# A minibinder against a DUF2285 domain, variant by variant

A tryptophan stands out on the largely helical binding site of the target, a DUF2285 domain-containing protein from Alphaproteobacteria. It shares the site with several leucines, a tyrosine and a scattering of charged residues. The binder is an 87-residue minibinder. Every structure and binding outcome described here is a computational prediction, not a measurement.

Target sequence: MRRPYFDAPIADEAPISDQLTPYDEIHAIHYLILLDAEHDNVPWEDVAREALLIDPAKEPARARRAYETHLARARWMTNSGWRQLLQAKYVEGGA

Starting binder sequence: MSKLEALALQAKALKEAFKTGNYALSNPAFFLLKFLMMYDEEIEEYFKSAEELEEFFNEIMEYIEDEEELKDIEEVLKVAKKKFYGQ

Folding the sequences together gives this model.
Amino acid sequence: MRRPYFDAPIADEAPISDQLTPYDEIHAIHYLILLDAEHDNVPWEDVAREALLIDPAKEPARARRAYETHLARARWMTNSGWRQLLQAKYVEGGA
Amino acid sequence: MSKLEALALQAKALKEAFKTGNYALSNPAFFLLKFLMMYDEEIEEYFKSAEELEEFFNEIMEYIEDEEELKDIEEVLKVAKKKFYGQ
Repeated sequence: MRRPYFDAPIADEAPISDQLTPYDEIHAIHYLILLDAEHDNVPWEDVAREALLIDPAKEPARARRAYETHLARARWMTNSGWRQLLQAKYVEGGA
Repeated sequence: MSKLEALALQAKALKEAFKTGNYALSNPAFFLLKFLMMYDEEIEEYFKSAEELEEFFNEIMEYIEDEEELKDIEEVLKVAKKKFYGQ
């Protein structure tokens, strides 16, 4: 049986919020992938295709927007949101 | 390979990455949080005590000079010790 959070698709645009969202909890791994890819100078097209599952050759504007918003969200996660994630996973939800 | 064997390999890889500085852009606390999340069912089997987990974190912290990063790692360790070992 598929669980709802594991089946949530990658959105065309990541959330903009000062609060952790359920989307962020599901996709924290993708945010780390984007940060590592940026550090390693992986072309954004490869990241969009492989991590965000949007083909930049077919849908370049959609792929670029998804890349930019998810990277911006990943930066928020590494600067601020990771503390909210720690609390949600191991303090508030973990008993 | 088993999930426990994968944990052991990832723990070794993580220490090497911090030793060489390959994590220059990411918050080390966020990467350590990800590590715990990926292997949360195996943590207590691999790290037999809160002290063993703390020793692993301390080895990584030896390669980190930034006071803010060190404080963030200590926060993750504190929560993890309570979560996994009741401390």

At the start, the binder meets the target through helix 2, the loop leading into it, and helix 4, with both helices touching that tryptophan, Trp82. Each variant is compared with the parent sequence, meaning the best design up to that point.

## Around target Trp82

The first variant is Phe30Arg. Binder Phe30, in helix 2, rests against target Leu32, Met77, Thr78 and Trp82. The predicted verdict is strongly destabilizing for binding, and the parent sequence stays. The variant cannot be placed reliably on the target, probably because a charged side chain is costly to bury among these mostly nonpolar residues.

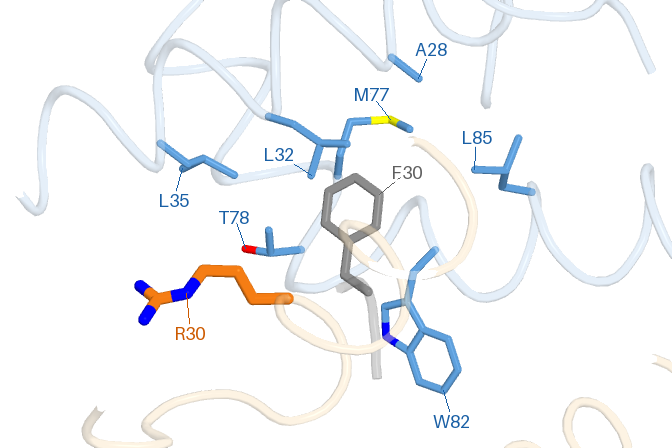
Phe30Arg, with the old side chain in gray, the new one in orange, and target residues including Leu32, Met77 and Trp82 in blue. Each close-up shows one of several predicted models, with close polar atoms joined by dashes; the discussion ignores those that don't recur across predictions.

Asn27His/Asp72Glu changes two polar contacts. Binder Asn27, in the loop, hydrogen-bonds to the backbone of target Thr78, while binder Asp72, in helix 4, touches target Trp82 and forms a salt bridge with Arg83. This sequence is predicted to bind far more loosely and is set aside. No dependable binding geometry emerges. Both replacements are larger and may spoil the spacing of these contacts, but their effects cannot be separated.

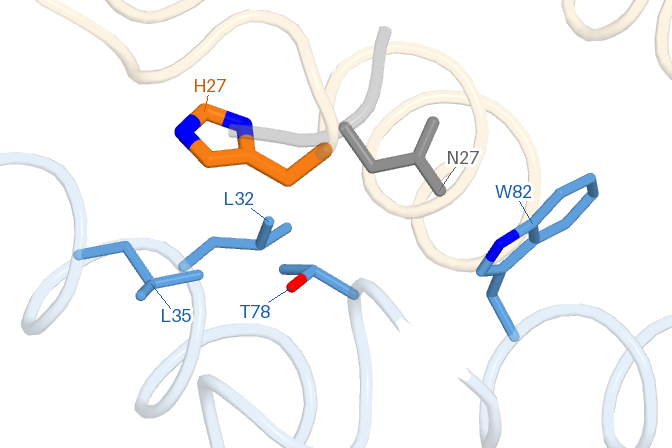
Asn27His near target Leu32, Leu35, Thr78 and Trp82.

## Helix 2 and target Tyr90

Phe31Tyr/Leu33Tyr puts two tyrosines into helix 2. Binder Phe31 touches target Leu32, and binder Leu33 lies against target Leu85, Leu86 and Tyr90. The call is that predicted binding is sharply down, so neither is kept. The bound arrangement becomes uncertain. Burying hydroxyl groups against leucines, or crowding position 33 with a ring, could each be responsible.

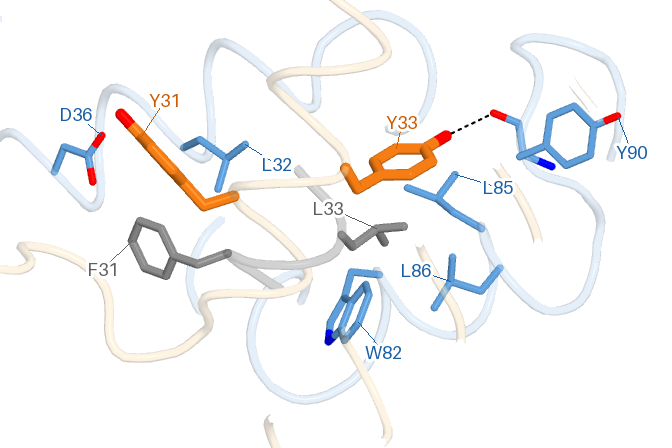
Phe31Tyr/Leu33Tyr with target residues including Leu32, Leu85, Leu86 and Tyr90.

Met37Leu alters a helix 2 residue that contacts target Leu85, Lys89 and Tyr90 and makes a backbone hydrogen bond to that tyrosine. In the prediction, this binder falls far short of the parent sequence and is dropped. It has no well-defined position on the target. Since leucine is also hydrophobic, the likely issue is shape: methionine is longer, unbranched and more flexible.

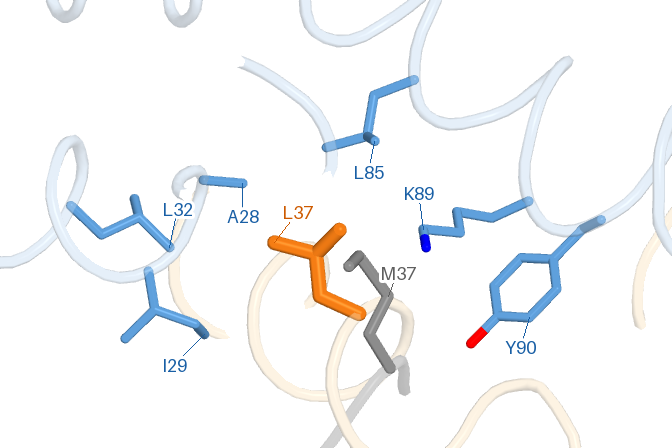
Met37Leu laid onto the parent sequence's pose, near target Leu85, Lys89 and Tyr90.

Ala24His/Met37Trp replaces the same methionine along with a binder loop alanine that touches target His39. The verdict is reduced predicted binding, and the parent sequence stands. Binder His24 hydrogen-bonds to target His39. Binder Trp37 reaches target Glu25, Leu85 and Lys89 and keeps the backbone hydrogen bond, but neither it nor binder Leu36 now rests against target Tyr90. That loss may outweigh the gains.

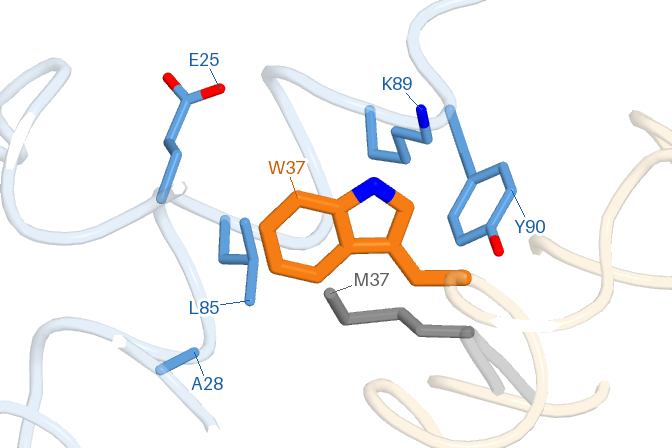
Met37Trp among target Glu25, Ala28, Leu85, Lys89 and Tyr90.

Leu33Trp/Leu36Thr exchanges two helix 2 leucines that both touch target Tyr90, the second also through a backbone hydrogen bond. The model says the pair greatly weakens the interface, and it is not retained. There is no trustworthy complex to inspect. Tryptophan may be too bulky at 33, while threonine offers less nonpolar surface and suits a helix less well.

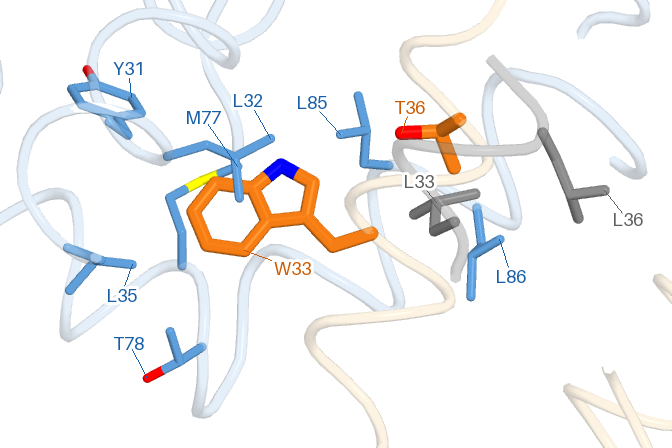
Leu33Trp/Leu36Thr with target residues including Leu32, Met77, Leu85 and Leu86.

Leu36Ile/Met37Phe swaps two of the binder's contacts with target Tyr90 for other hydrophobic residues. The computed verdict is strongly destabilizing, so the parent sequence continues. Binder Ile36 makes no consistent contact, and Phe37 touches only target Lys89. Binder Ser26 gains a hydrogen bond to target Asp36, but binder Lys83 loses one to the backbone of target Gly94. Hydrophobicity alone seems insufficient at this end of the helix.

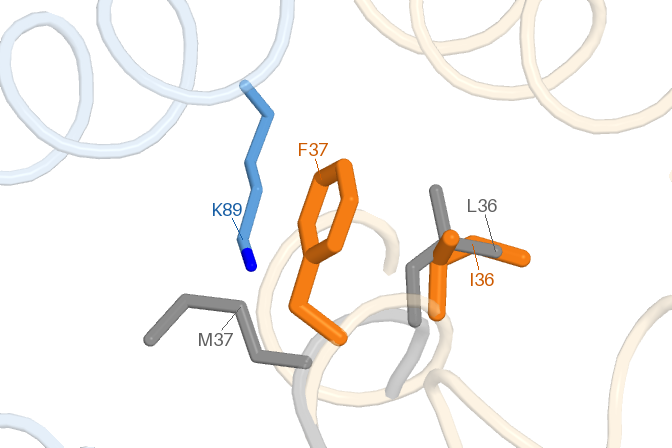
Leu36Ile/Met37Phe near target Lys89, with the old binder laid onto the new pose.

## The target surface from Ala28 to Asp40

Asn22Lys/Leu25Asn changes two binder loop residues, neither in regular contact with the target. The sequence containing them is predicted to bind more tightly and becomes the parent sequence. Binder Lys22 forms a salt bridge with target Asp40. Binder Asn25 touches target Leu35 and His39 and hydrogen-bonds to Glu38 and the Leu35 backbone. Elsewhere, binder Phe30 picks up target Tyr31, while binder Asn27 loses its bond to the backbone of target Thr78. A positive charge and an amide plausibly suit this acidic edge, though neither is tested alone.

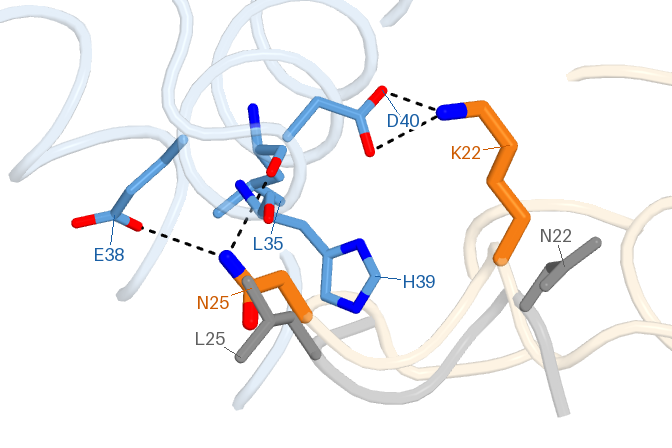
Asn22Lys/Leu25Asn beside target Leu35, Glu38, His39 and Asp40.

Lys34Leu replaces a helix 2 lysine lying against target Ile29 and Leu32. Here the call is that predicted binding is up, and the substitution is carried forward. Binder Leu34 sits against target Ala28 and Leu32, probably covering this nonpolar patch without the cost of partly burying a charge. Loop contacts shift too: binder Tyr23 gains a hydrogen bond to target Asp36, while binder Asn25 loses its bond to target Glu38.

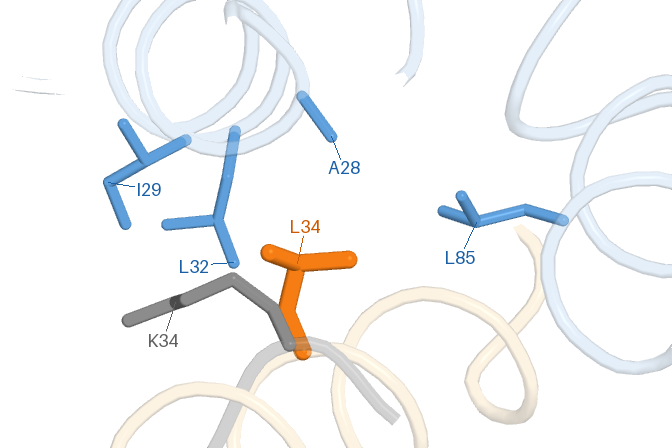
Lys34Leu with target Ala28, Ile29, Leu32 and Leu85.

## Target Leu85 and Leu86

Leu33Phe/Asp40Gln returns to binder Leu33, here touching target Trp82, Leu85, Leu86 and Tyr90, and also changes the binder's own Asp40, which grazes target Tyr90 from further along helix 2. This binder is predicted to underperform the parent sequence by a wide margin and is discarded. Binder Gln40 remains peripheral, while Phe33 trades target Trp82 for Lys89. Binder Met37 and Glu75 lose their packing against target Tyr90 and Trp82, respectively. Every aromatic tried at 33 accompanies a large predicted loss, suggesting limited room, although each comes with a second substitution.

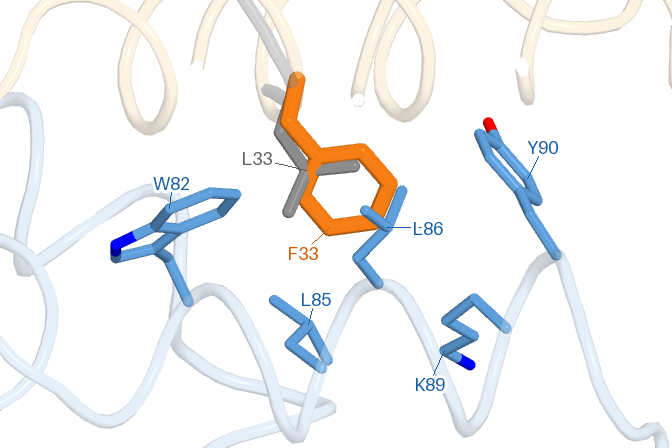
Leu33Phe among target Trp82, Leu85, Leu86, Lys89 and Tyr90.

## The binder loop and the target's N-terminal arginines

Ala24Leu enlarges a loop residue that, in the current parent sequence, no longer holds a steady contact with the target. The verdict is essentially unchanged predicted binding, so alanine stays. Binder Leu24 only brushes target His39. Binder Asn25 gains contacts with target Leu35 and His39, while binder Lys22 and Tyr23 let go of target Asp36. These shifts may simply cancel.

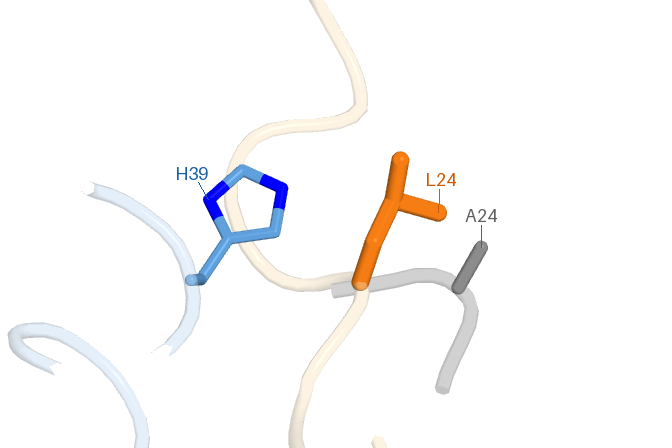
Ala24Leu beside target His39.

Ser26Glu puts a charge on a loop residue that lightly touches target Leu35 and Thr78. The model says the interface is about as strong as before, and the substitution is not adopted. Binder Glu26 meets target His39 and hydrogen-bonds to Thr78, but also approaches the target's negatively charged Glu38. That repulsion, with contacts lost by binder Asn27, Phe30 and Leu34, may offset the new bond.

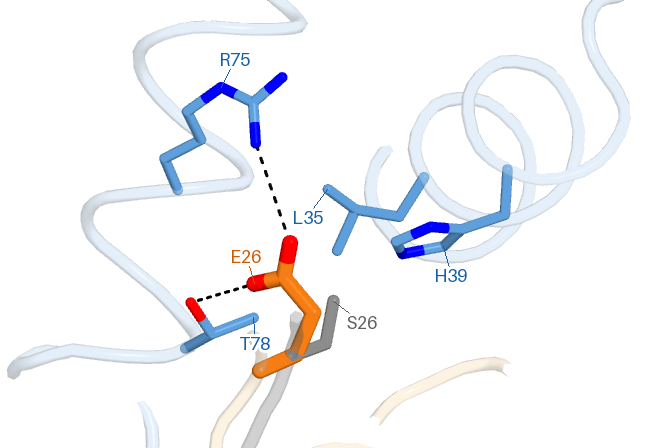
Ser26Glu with target Leu35, His39, Arg75 and Thr78.

Lys3Glu/Phe31Val reverses the charge of a helix 1 residue with no lasting target contact and shrinks binder Phe31, which now leans on target Leu32 and Leu35. The predicted verdict is stabilizing for binding, and both enter the parent sequence. Binder Glu3 forms a salt bridge with target Arg3, while binder Val31 just reaches target Leu32. In the loop, binder Tyr23, Ala24 and Asn25 gain contacts with target Leu32, His39 and Leu35, respectively, though others go, including the salt bridge to target Asp40. The benefit could come from the new charge pair, from more room for the loop, or from both.

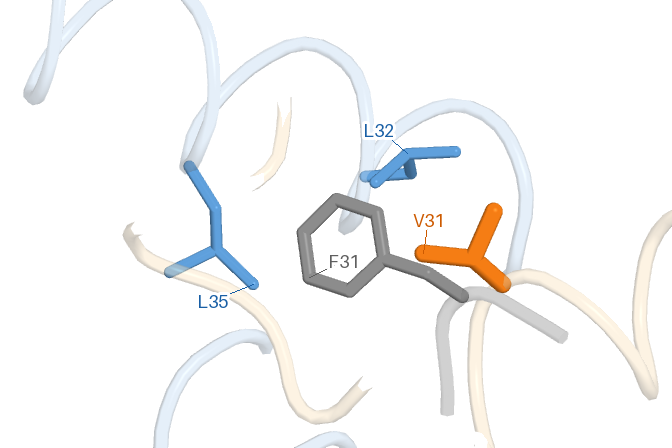
Phe31Val next to target Leu32 and Leu35.

Ser26Met/Glu41Asn changes the lightly engaged loop serine and a helix 2 glutamate that forms a salt bridge with target Arg2. This sequence is expected to bind with about the same tightness, leaving the parent sequence in place. Binder Met26 settles against target Leu32, Leu35, Asp36 and Thr78, but binder residues 23 to 25 each lose some packing, and Asn41 has no stable partner. A gain at one position may be masking a loss at the other.

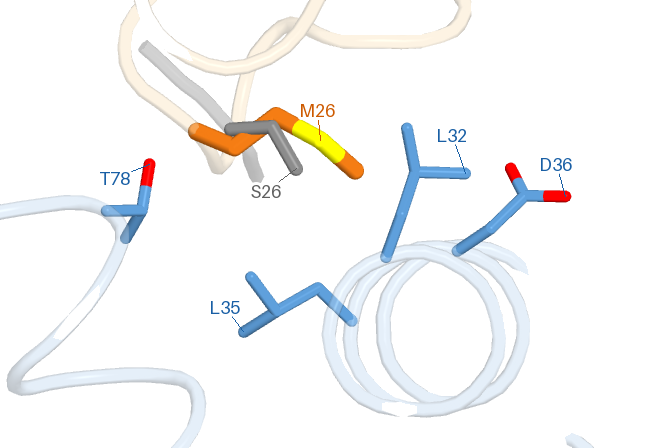
Ser26Met with target Leu32, Leu35, Asp36 and Thr78.

## Target Thr78, Trp82 and Arg83

Ala29Tyr/Val76Met enlarges two small binder residues, in helices 2 and 4, that both touch target Trp82. The call is that modelled binding is steeply down, and the pair is rejected. Binder Tyr29 contacts target Trp82 and hydrogen-bonds to the Thr78 backbone, while binder Met76 merely skims target Trp82 and Leu86. The loop loses contacts with target Leu32, Leu35 and His39, so the added bulk may be pushing the binder out of position.

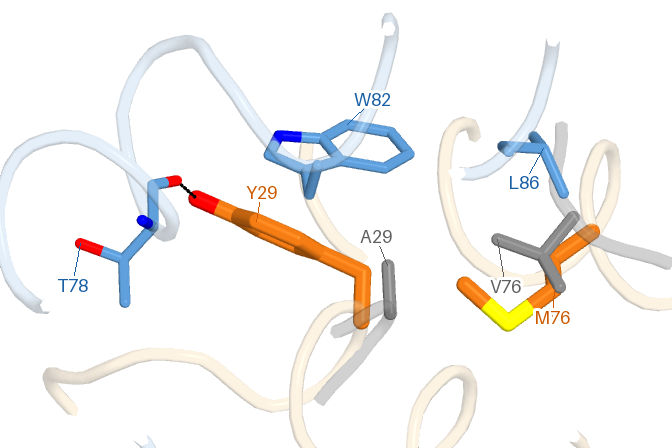
Ala29Tyr/Val76Met around target Thr78, Trp82 and Leu86.

Phe30Lys/Met38Glu introduces two charges into helix 2. Binder Phe30 now touches target Ala28, Tyr31, Leu32, Met77, Thr78 and Trp82, and binder Met38 lies against target Arg3. The variant is predicted to trail the parent sequence badly and goes no further. Its placement is too uncertain to assign contacts. The result echoes Phe30Arg and points toward a pocket that disfavors positive charge, though binder Glu38 may contribute.

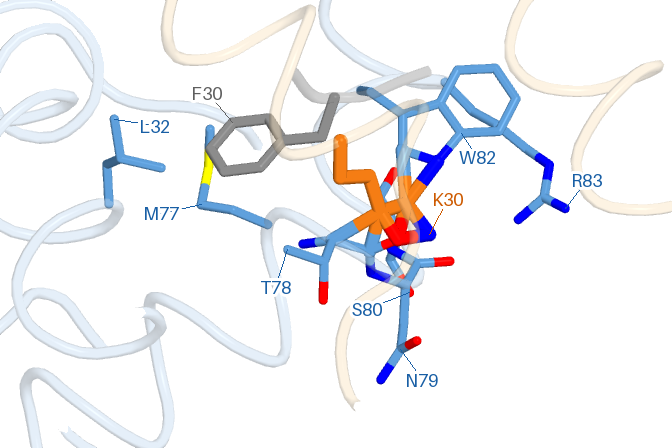
Phe30Lys with target residues including Leu32, Met77, Thr78 and Trp82.

Asn27Leu/Asp72Phe makes two polar positions hydrophobic. Binder Asn27 has a backbone hydrogen bond to target Thr78, and binder Asp72 touches target Trp82 while pairing with Arg83. The verdict is greatly reduced predicted binding, and the parent sequence holds. Both new side chains touch target Trp82, but the hydrogen bond and salt bridge disappear, and binder Phe30 loses target Leu32. Extra nonpolar surface apparently cannot replace those interactions.

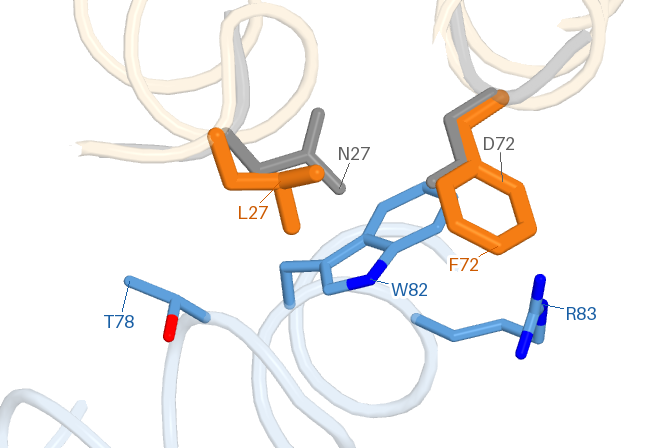
Asn27Leu/Asp72Phe beside target Thr78, Trp82 and Arg83.

## The whole interface

The best design of the series carries Lys3Glu/Asn22Lys/Leu25Asn/Phe31Val/Lys34Leu. Its predicted binding is far better than that of the start, and its interface is modelled with confidence.

Final binder sequence: MSELEALALQAKALKEAFKTGKYANSNPAFVLLLFLMMYDEEIEEYFKSAEELEEFFNEIMEYIEDEEELKDIEEVLKVAKKKFYGQ

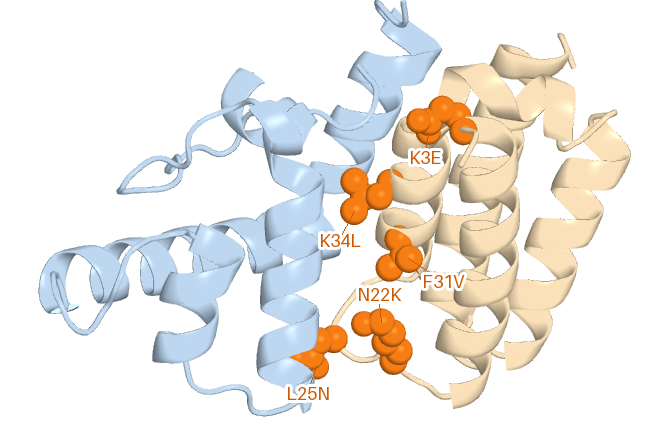
The final complex, with the target in pale blue, the binder in pale orange, and side chains that differ from the start as orange spheres.

The predictions favor a closely fitted hydrophobic face on binder helix 2: phenylalanine at 30 between target Leu32 and Trp82, leucine at 33 against target Leu85 and Leu86, leucine at 34 over target Ala28 and Leu32, and leucine at 36 with methionine at 37 beside target Tyr90. Single substitutions support the choices at 30, 34 and 37, while the others rest on paired changes. Binder helix 4 adds Val79, Lys83 and Phe84 around target Tyr90, none of them varied here.

Around this core, the favored design keeps small residues at 29 and 76 against target Trp82 and asparagines at 25 and 27 in the loop. It also complements the target's charges, with acids at 3, 41, 42, 72 and 75 facing target Arg2, Arg3 and Arg83, and lysine at 22 facing target Asp36. Binder position 31 accepts valine, and 24 and 26 tolerate the changes tried without clear gain. The predictions argue against positive charge at 30 or 34, aromatic rings at 33, branched or aromatic replacements for methionine at 37, and extra bulk around target Trp82.